The target is a DUF982 domain-containing protein from the Rhizobium/Agrobacterium group.

Target sequence: MPLNDVPWTLPVRIRLQCGLERTFTGAYDALDFLENEWPLRHGKRHERAVKTCRGVLNGIIPSTVAREAFVAACLEAGMPSVLAPWKGKPKTHPARPARLVAH

Starting nanobody, numbered sequentially along the chain: QVQLQESGGGLVQAGGSLRLSCAVSGSVFSRLRIDWYRQAPGKQRELVASLQSRGIADYADSVKGRFTITRDNAKNTVYLQMNSLKPEDTAVYYCHAVERIDPLYGRRQDYWGQGTQVTVSS

Modelled complex:
Amino acid sequence: MPLNDVPWTLPVRIRLQCGLERTFTGAYDALDFLENEWPLRHGKRHERAVKTCRGVLNGIIPSTVAREAFVAACLEAGMPSVLAPWKGKPKTHPARPARLVAH
Amino acid sequence: QVQLQESGGGLVQAGGSLRLSCAVSGSVFSRLRIDWYRQAPGKQRELVASLQSRGIADYADSVKGRFTITRDNAKNTVYLQMNSLKPEDTAVYYCHAVERIDPLYGRRQDYWGQGTQVTVSS
Repeated sequence: MPLNDVPWTLPVRIRLQCGLERTFTGAYDALDFLENEWPLRHGKRHERAVKTCRGVLNGIIPSTVAREAFVAACLEAGMPSVLAPWKGKPKTHPARPARLVAH
Repeated sequence: QVQLQESGGGLVQAGGSLRLSCAVSGSVFSRLRIDWYRQAPGKQRELVASLQSRGIADYADSVKGRFTITRDNAKNTVYLQMNSLKPEDTAVYYCHAVERIDPLYGRRQDYWGQGTQVTVSS
């Protein structure tokens, strides 16, 4: 059966423990990271992220559920999400700086 | 079985450019994540650039703005364009591919090229 790897409307950019920022666009890439590149022991949020990402690829879980679970697992492991640098033009309000926004 | 062949390395003066190529065979190229790593003598191997199957590229801070990773699906080839080269970029550059053999429950398979030397003279 083909994988249901629907891209997230907003990609997730994670600051890894080595300092590199890495962009995840959907459950396929997130699941690979969770299973093969995870830097810590597998906690409960890690388990939920794995299960929900698999559920998305199987077509039984909405992609937004896996996105939220992935962000939570990364945060639990000390890898907070950051906003990707915007390459489009700003449209309206200047955004107030957030503590998790990349420079 | 995935096989990777790097090319394009060489000696270049600081400020110059090189384009590395990684030809990929033996798998569905469009589903692979392709990375470039480098290893300088006496240092650990480091991730330089990563190109996801959906075309998103990420770069190490030390190369942002100077290096660009792209793919050509028709040629099953990934490129690393290296501009404004510095002596600190001197290293063996390795192409790395990731394939999930069982995308739901299996472990991934990692493939490595043999490496290509890049030397940047001051």

All structures and binding changes described here were computed from predicted interfaces, and none was measured.

## Round 1: S30→D

The first edit, S30→D, fell in the binder's CDR1, at a serine with no persistent contact with the target. Predicted binding was essentially unchanged. The binder settled a little differently, but the aspartate found no partner either, so the starting design remained the baseline.

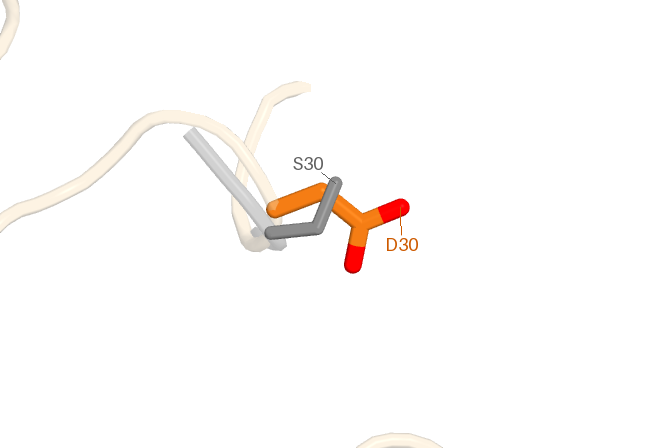
S30→D, with no target residue near enough to show; in the close-ups, the old side chain is gray, the new one orange and the target's residues blue. Each close-up shows one of several predicted models, with close polar atoms joined by dashes; only those that persist from model to model count as bonds in the text.

## Round 2: Y59→S

Y59→S removed an aromatic ring from CDR2 that only grazed target L20. Predicted affinity rose sharply, and this design became the baseline.

The serine itself just brushed target G19 and L20, but the binder moved. Its S50 and D58 came against L20, and D58 hydrogen-bonded to the backbone of target E21. In exchange, binder R33 gave up its salt bridge to target D32, and binder R54 let go of target D5. The tyrosine had probably kept CDR2 from settling along the target's strand.

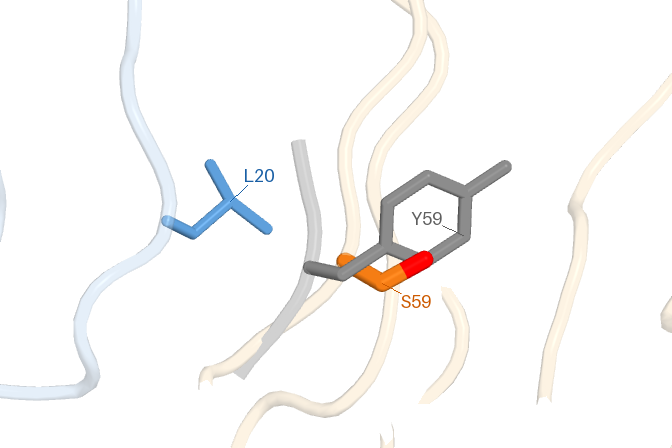
Y59→S beside target L20, with the old binder overlaid on the new pose.

## Round 3: Q52→Y

In CDR2, Q52 made a hydrogen bond to the backbone of target T23. With Q52→Y, predicted affinity fell steeply, and the variant could not be placed on the target with confidence. A slim, flexible amide suits an exposed strand backbone, and a rigid ring likely could neither reproduce that bond nor fit the space.

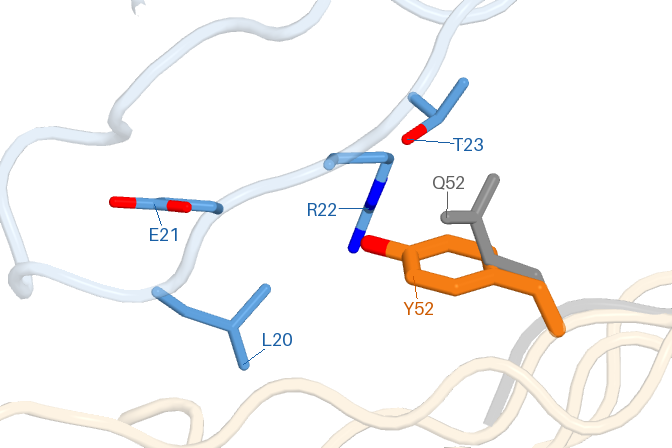
Q52→Y overlaid on the baseline pose, near target L20, E21, R22 and T23.

## Round 4: R108→Y

R108→Y replaced a CDR3 arginine that formed salt bridges with target D32 and E37 and lay against N36 and E37. The variant was expected to be a far weaker binder, and no reliable pose emerged. Tyrosine offers surface but no positive charge, which is presumably what this acidic patch needs.

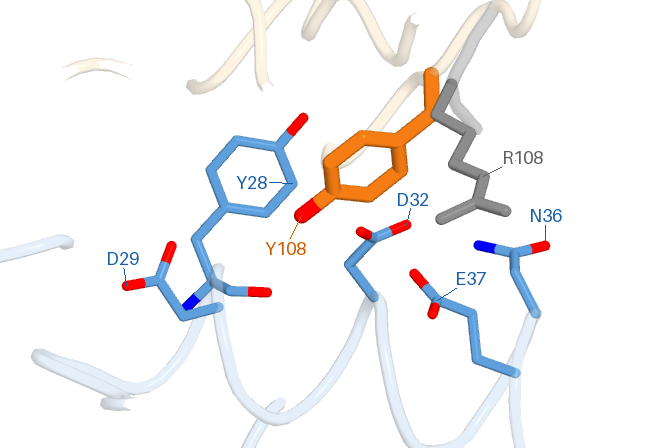
R108→Y overlaid on the baseline pose, among target Y28, D29, D32, N36 and E37.

## Round 5: R54→N + I101→L

This round combined R54→N in CDR2 with I101→L in CDR3. The binder's R54 had rested on target T25, while I101 only skimmed target Y28. Predicted affinity stayed about level, and the baseline was kept. The asparagine made no lasting contact, and the leucine skimmed Y28 as before. Unless the edits offset each other, neither original side chain was contributing much.

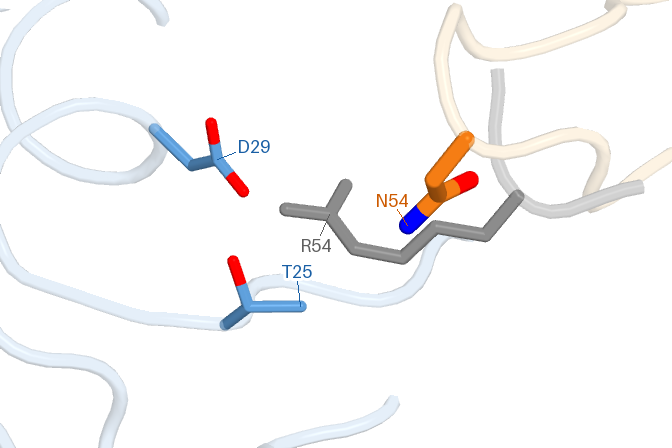
R54→N in the binder, near target T25 and D29.

## Round 6: R54→S + S59→G

R54→S + S59→G shortened two CDR2 residues, the arginine lying on target T25 and the serine brushing target G19 and L20. The pair was predicted to destabilize the complex severely.

S54 had no stable partner, G59 only grazed L20, and the binder shifted so that its R33 no longer lay against target R22. Glycine may have loosened the backbone beside binder D58, although this round alone could not separate the edits.

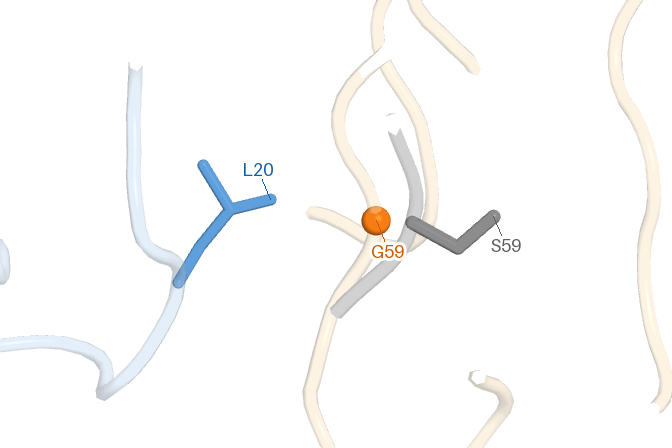
S59→G beside target L20, with the old binder overlaid on the new pose.

## Round 7: R33→M

The binder's R33, in CDR1, made a salt bridge with target E37 and lay alongside target R22 despite their like charges. R33→M gave a lower predicted affinity.

The methionine engaged nothing consistently. Binder S50 and Q52 picked up contacts with R22, and binder P103 reached target L3, but these did not make up the loss. The bridge to E37 seems to have been worth more than any repulsion from R22 cost.

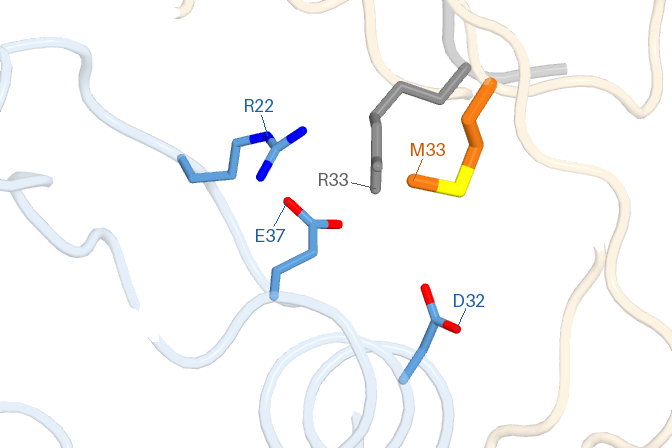
R33→M near target R22, D32 and E37.

## Round 8: R33→F + R54→K

R33→F + R54→K exchanged the binder arginines that bridged to target E37 and rested on target T25, respectively. Predicted binding was reduced.

Neither new side chain held a contact. The binder moved, bringing its Q52 against target R22 and its R100 against target D32, while its I56 left target T23. Losing the charge at position 33 would fit the methionine result, though the lysine may have contributed.

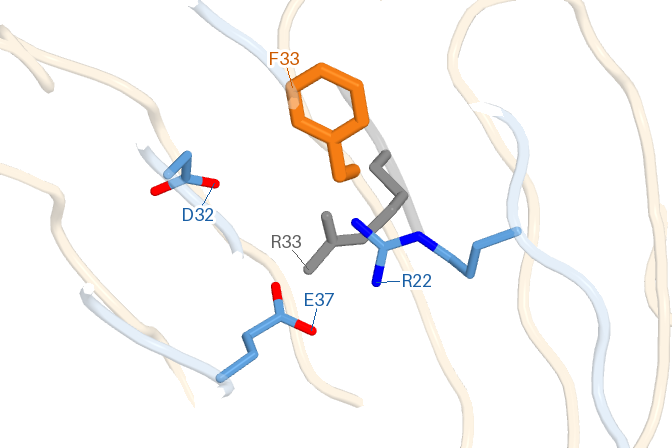
R33→F near target R22, D32 and E37.

## Round 9: S59→K

S59→K put a long, charged side chain where the serine lightly touched target G19 and L20. Predicted affinity was much lower.

The lysine merely grazed L20, and the interface largely reverted to its starting arrangement. Binder R33 and R54 regained their salt bridges to target D32 and D5, while binder S50 and D58 left L20 and the hydrogen bond to the target's E21 backbone disappeared. As with tyrosine, bulk here appeared to cost the close fit along the strand.

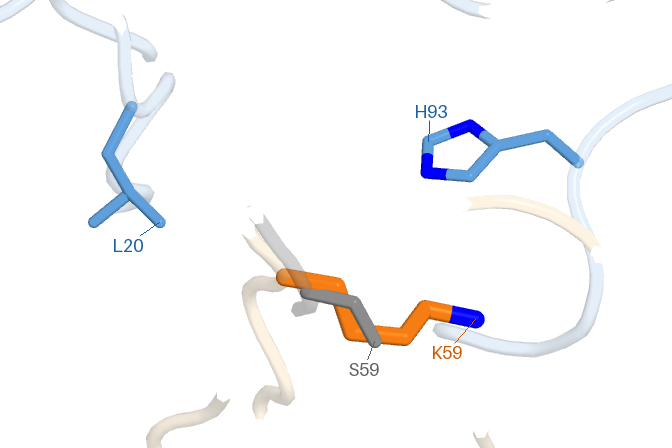
S59→K near target L20 and H93, with the old binder overlaid on the new pose.

## Round 10: S59→L + R100→P

S59→L was paired with R100→P in CDR3. The serine brushed target G19 and L20, and the arginine lay against target Y28 while forming salt bridges with D5 and D29. Together, the edits were predicted to destabilize the complex.

The proline kept the Y28 contact without the salt bridges, and the leucine hardly met L20. The binder again drifted toward its starting arrangement, with S50 leaving target L20 and D58 trading the target's E21 backbone for a salt bridge to R13. That resembled the other large residues at 59, but the proline's share could not be isolated.

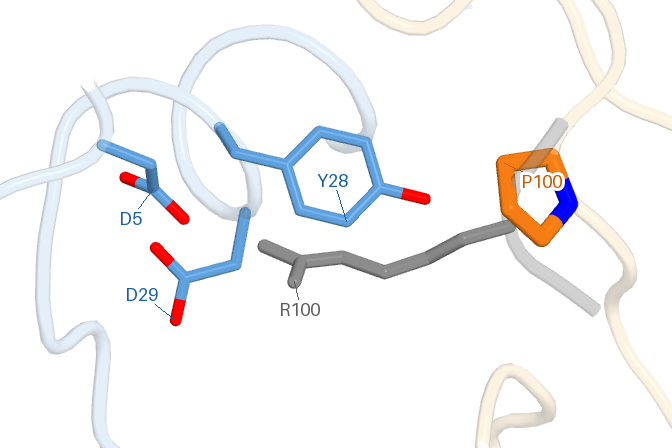
R100→P near target D5, Y28 and D29.

## Round 11: R54→S + D58→L

In R54→S + D58→L, the binder's arginine had rested on target T25. Its aspartate had lain against target L20 and hydrogen-bonded to the backbone of E21, close to that residue's own negative charge. Predicted affinity dropped a long way, and the complex could no longer be modelled confidently. A leucine side chain cannot make that hydrogen bond, which was a plausible cause, though both edits were present.

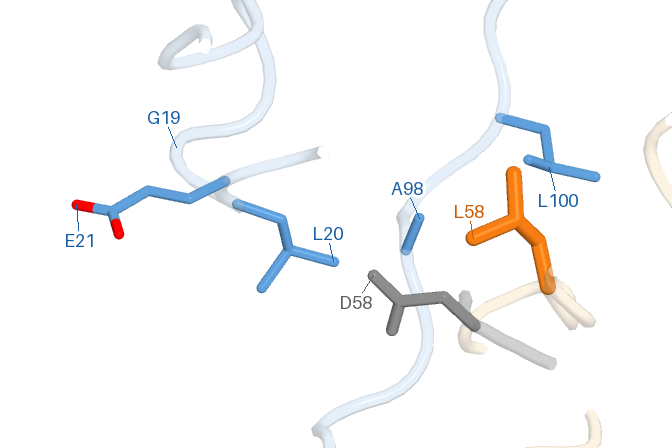
D58→L near target G19, L20, E21, A98 and L100.

## Round 12: R54→S

Here R54→S was made alone, removing the binder side chain that lay on target T25. Predicted binding was improved, and the edit joined Y59→S in the baseline.

The serine made no regular contact, and the only gain was a distant one, between binder L104 and target L3. The contacts do not really explain the improvement. The result did, however, point to S59→G and D58→L as the damaging edits in rounds 6 and 11.

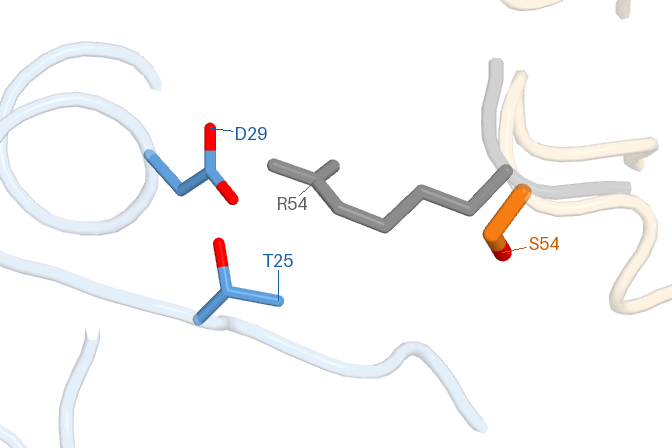
R54→S in the binder, near target T25 and D29.

## Round 13: G106→A

G106→A added a methyl group to a CDR3 glycine that had no consistent target contact. The edit left predicted affinity about where it was and was not carried forward. The alanine nestled against target L31 and E35, and its backbone hydrogen-bonded to N36, but binder L104 lost target L3. The gains and the loss may simply have cancelled.

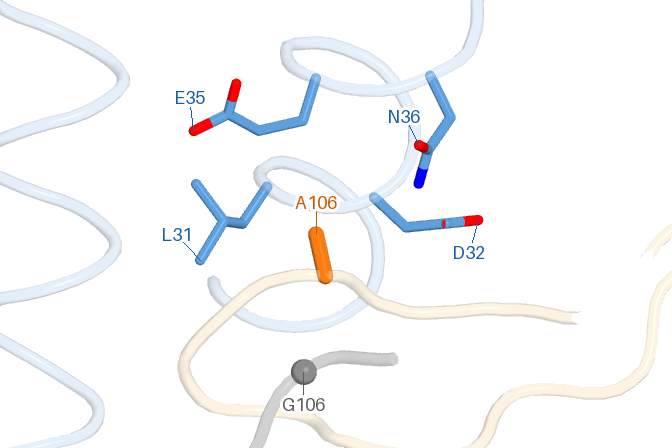
G106→A among target L31, D32, E35 and N36, with the old binder overlaid on the new pose.

## Round 14: S30→D

S30→D was tried on the newer baseline, where the serine still had no stable target contact. No appreciable change in binding was predicted, and the serine was kept. The aspartate again found no partner, and a new backbone hydrogen bond from binder G106 to target N36 made no evident difference.

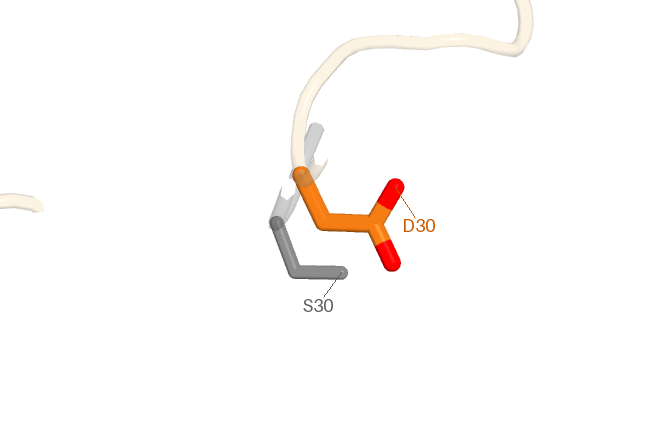
S30→D, with no target residue close enough to be drawn.

## Round 15: R100→I + L104→F

R100→I + L104→F changed two CDR3 residues. The arginine lay against target Y28 and bridged to D29, and the leucine touched target L3. This variant was expected to be a stronger binder, and it became the baseline.

I100 sat against target Y28 and D32. F104 lay across the target's helical R54, L57 and N58, with a backbone hydrogen bond to that R54. Binder P103 also reached target L31, and the backbone of binder G106 bonded to target E35. Better nonpolar coverage of the helices probably outweighed the lost salt bridge, but neither edit was tested alone.

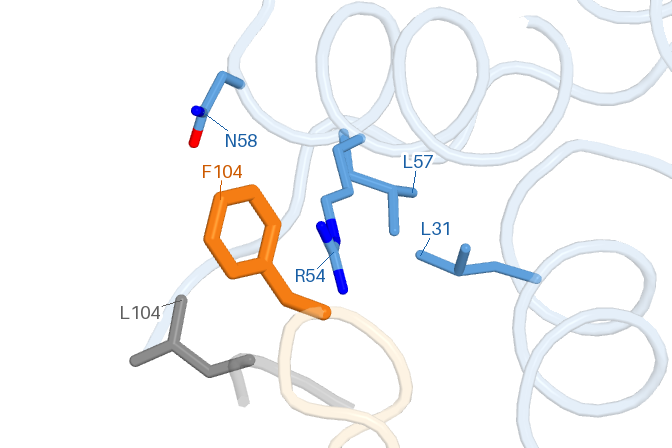
L104→F near target L31, R54, L57 and N58, with the old binder overlaid on the new pose.

## Round 16: P103→L

P103→L replaced the CDR3 proline seated against target Y28, L31 and D32. Predicted affinity fell.

The leucine retained only Y28. Binder F104 pulled away from target R54 and N58, and G106 lost its bond to target E35, although binder R108 added some contact with target D32. The compact proline ring likely both fitted the helix surface and held the loop in shape for its neighbours.

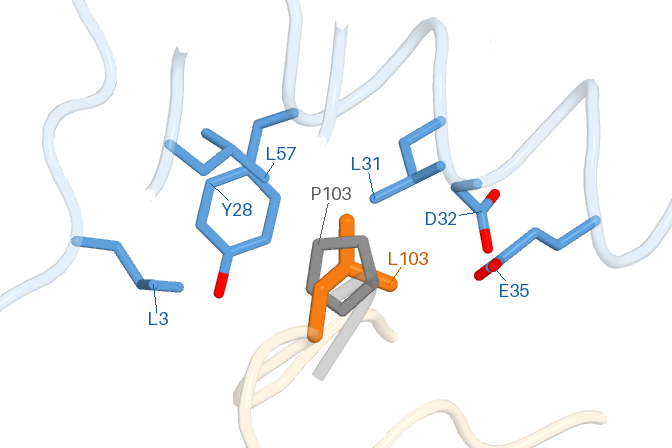
P103→L among target L3, Y28, L31, D32, E35 and L57.

## Round 17: S59→P

S59→P introduced a ring at the CDR2 serine that lightly touched target G19 and L20. Predicted binding was greatly reduced, with no dependable placement of the binder. Proline restricts the backbone and removes its amide hydrogen, so it may have distorted the segment that presents binder D58 to the target.

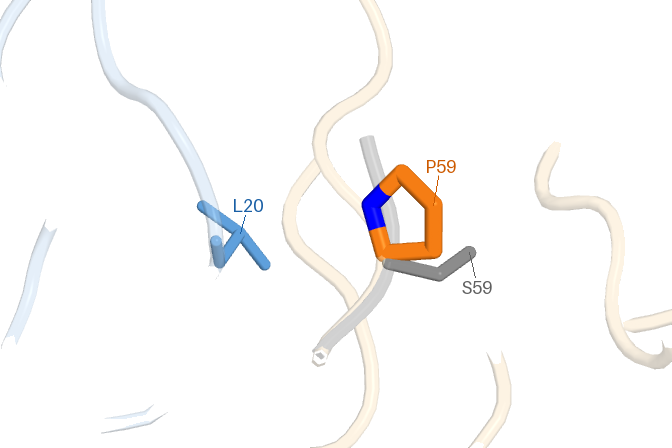
S59→P overlaid on the baseline pose, beside target L20.

## Round 18: P103→W

P103→W put the largest side chain in place of the proline contacting target Y28, L31 and D32. The result was a much lower predicted affinity.

The tryptophan touched only Y28. The backbones of binder G106 and R107 formed new hydrogen bonds to that tyrosine, but binder I100 left target D32, F104 came off target R54, and I56 lost target T23. The larger ring seems to have disturbed the loop as leucine did, with effects reaching CDR2.

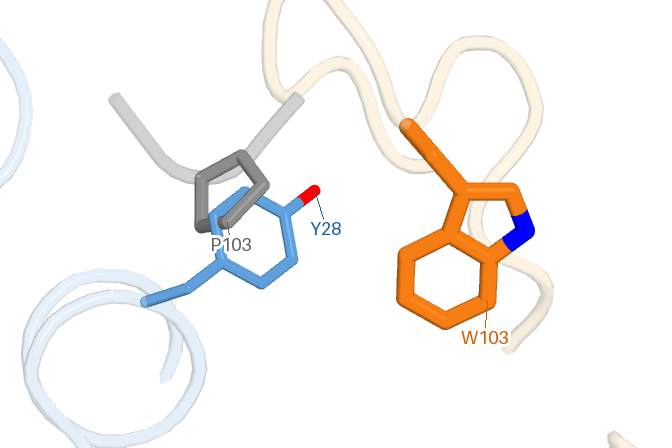
P103→W beside target Y28, with the old binder overlaid on the new pose.

## What the predictions favor

The best design was the round 15 baseline, carrying R54→S + Y59→S + R100→I + L104→F. Its interface was confidently modelled, and its predicted affinity was far higher than that of the start.

Final sequence: QVQLQESGGGLVQAGGSLRLSCAVSGSVFSRLRIDWYRQAPGKQRELVASLQSSGIADSADSVKGRFTITRDNAKNTVYLQMNSLKPEDTAVYYCHAVEIIDPFYGRRQDYWGQGTQVTVSS

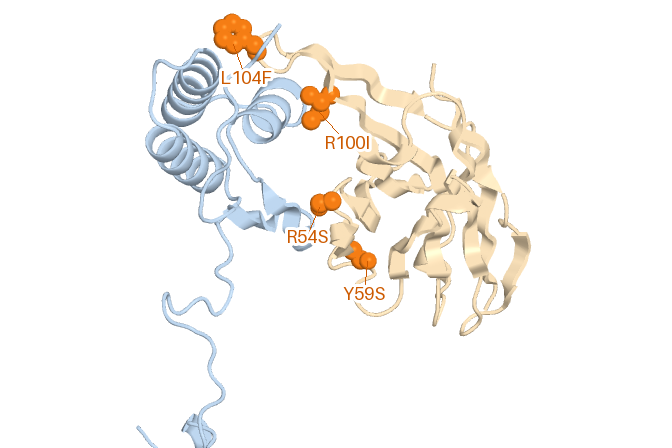
The final complex, with the target pale blue, the binder pale orange and the side chains that differ from the start shown as orange spheres.

Along the target's C18 to T23 stretch, the predictions favored a close approach by CDR2 and the adjoining framework. Binder Q52 and D58 supplied polar side chains that bonded to the target backbone, while L47, S50 and D58 covered target L20, and A60 and D61 met target C18. Position 59 did best as serine, apparently because it left room without loosening or constraining the backbone. Serine was also preferred at binder position 54, for no clear structural reason.

At the target's acidic D32 and E37, the predictions favored positive charge, supplied by binder R108 and, for E37, R33. On the helices they favored nonpolar CDR3 residues: a compact proline at 103 against target Y28, L31 and D32, flanked by I100 and F104 as a pair, with the phenylalanine reaching target L57.

The changes to avoid were neutral replacements for R33 or R108, an aromatic ring at 52, a hydrophobic residue at 58, bulk, glycine or proline at 59, and larger side chains at 103. Additional salt bridges were not enough when they came at the expense of the fit along the target's strand.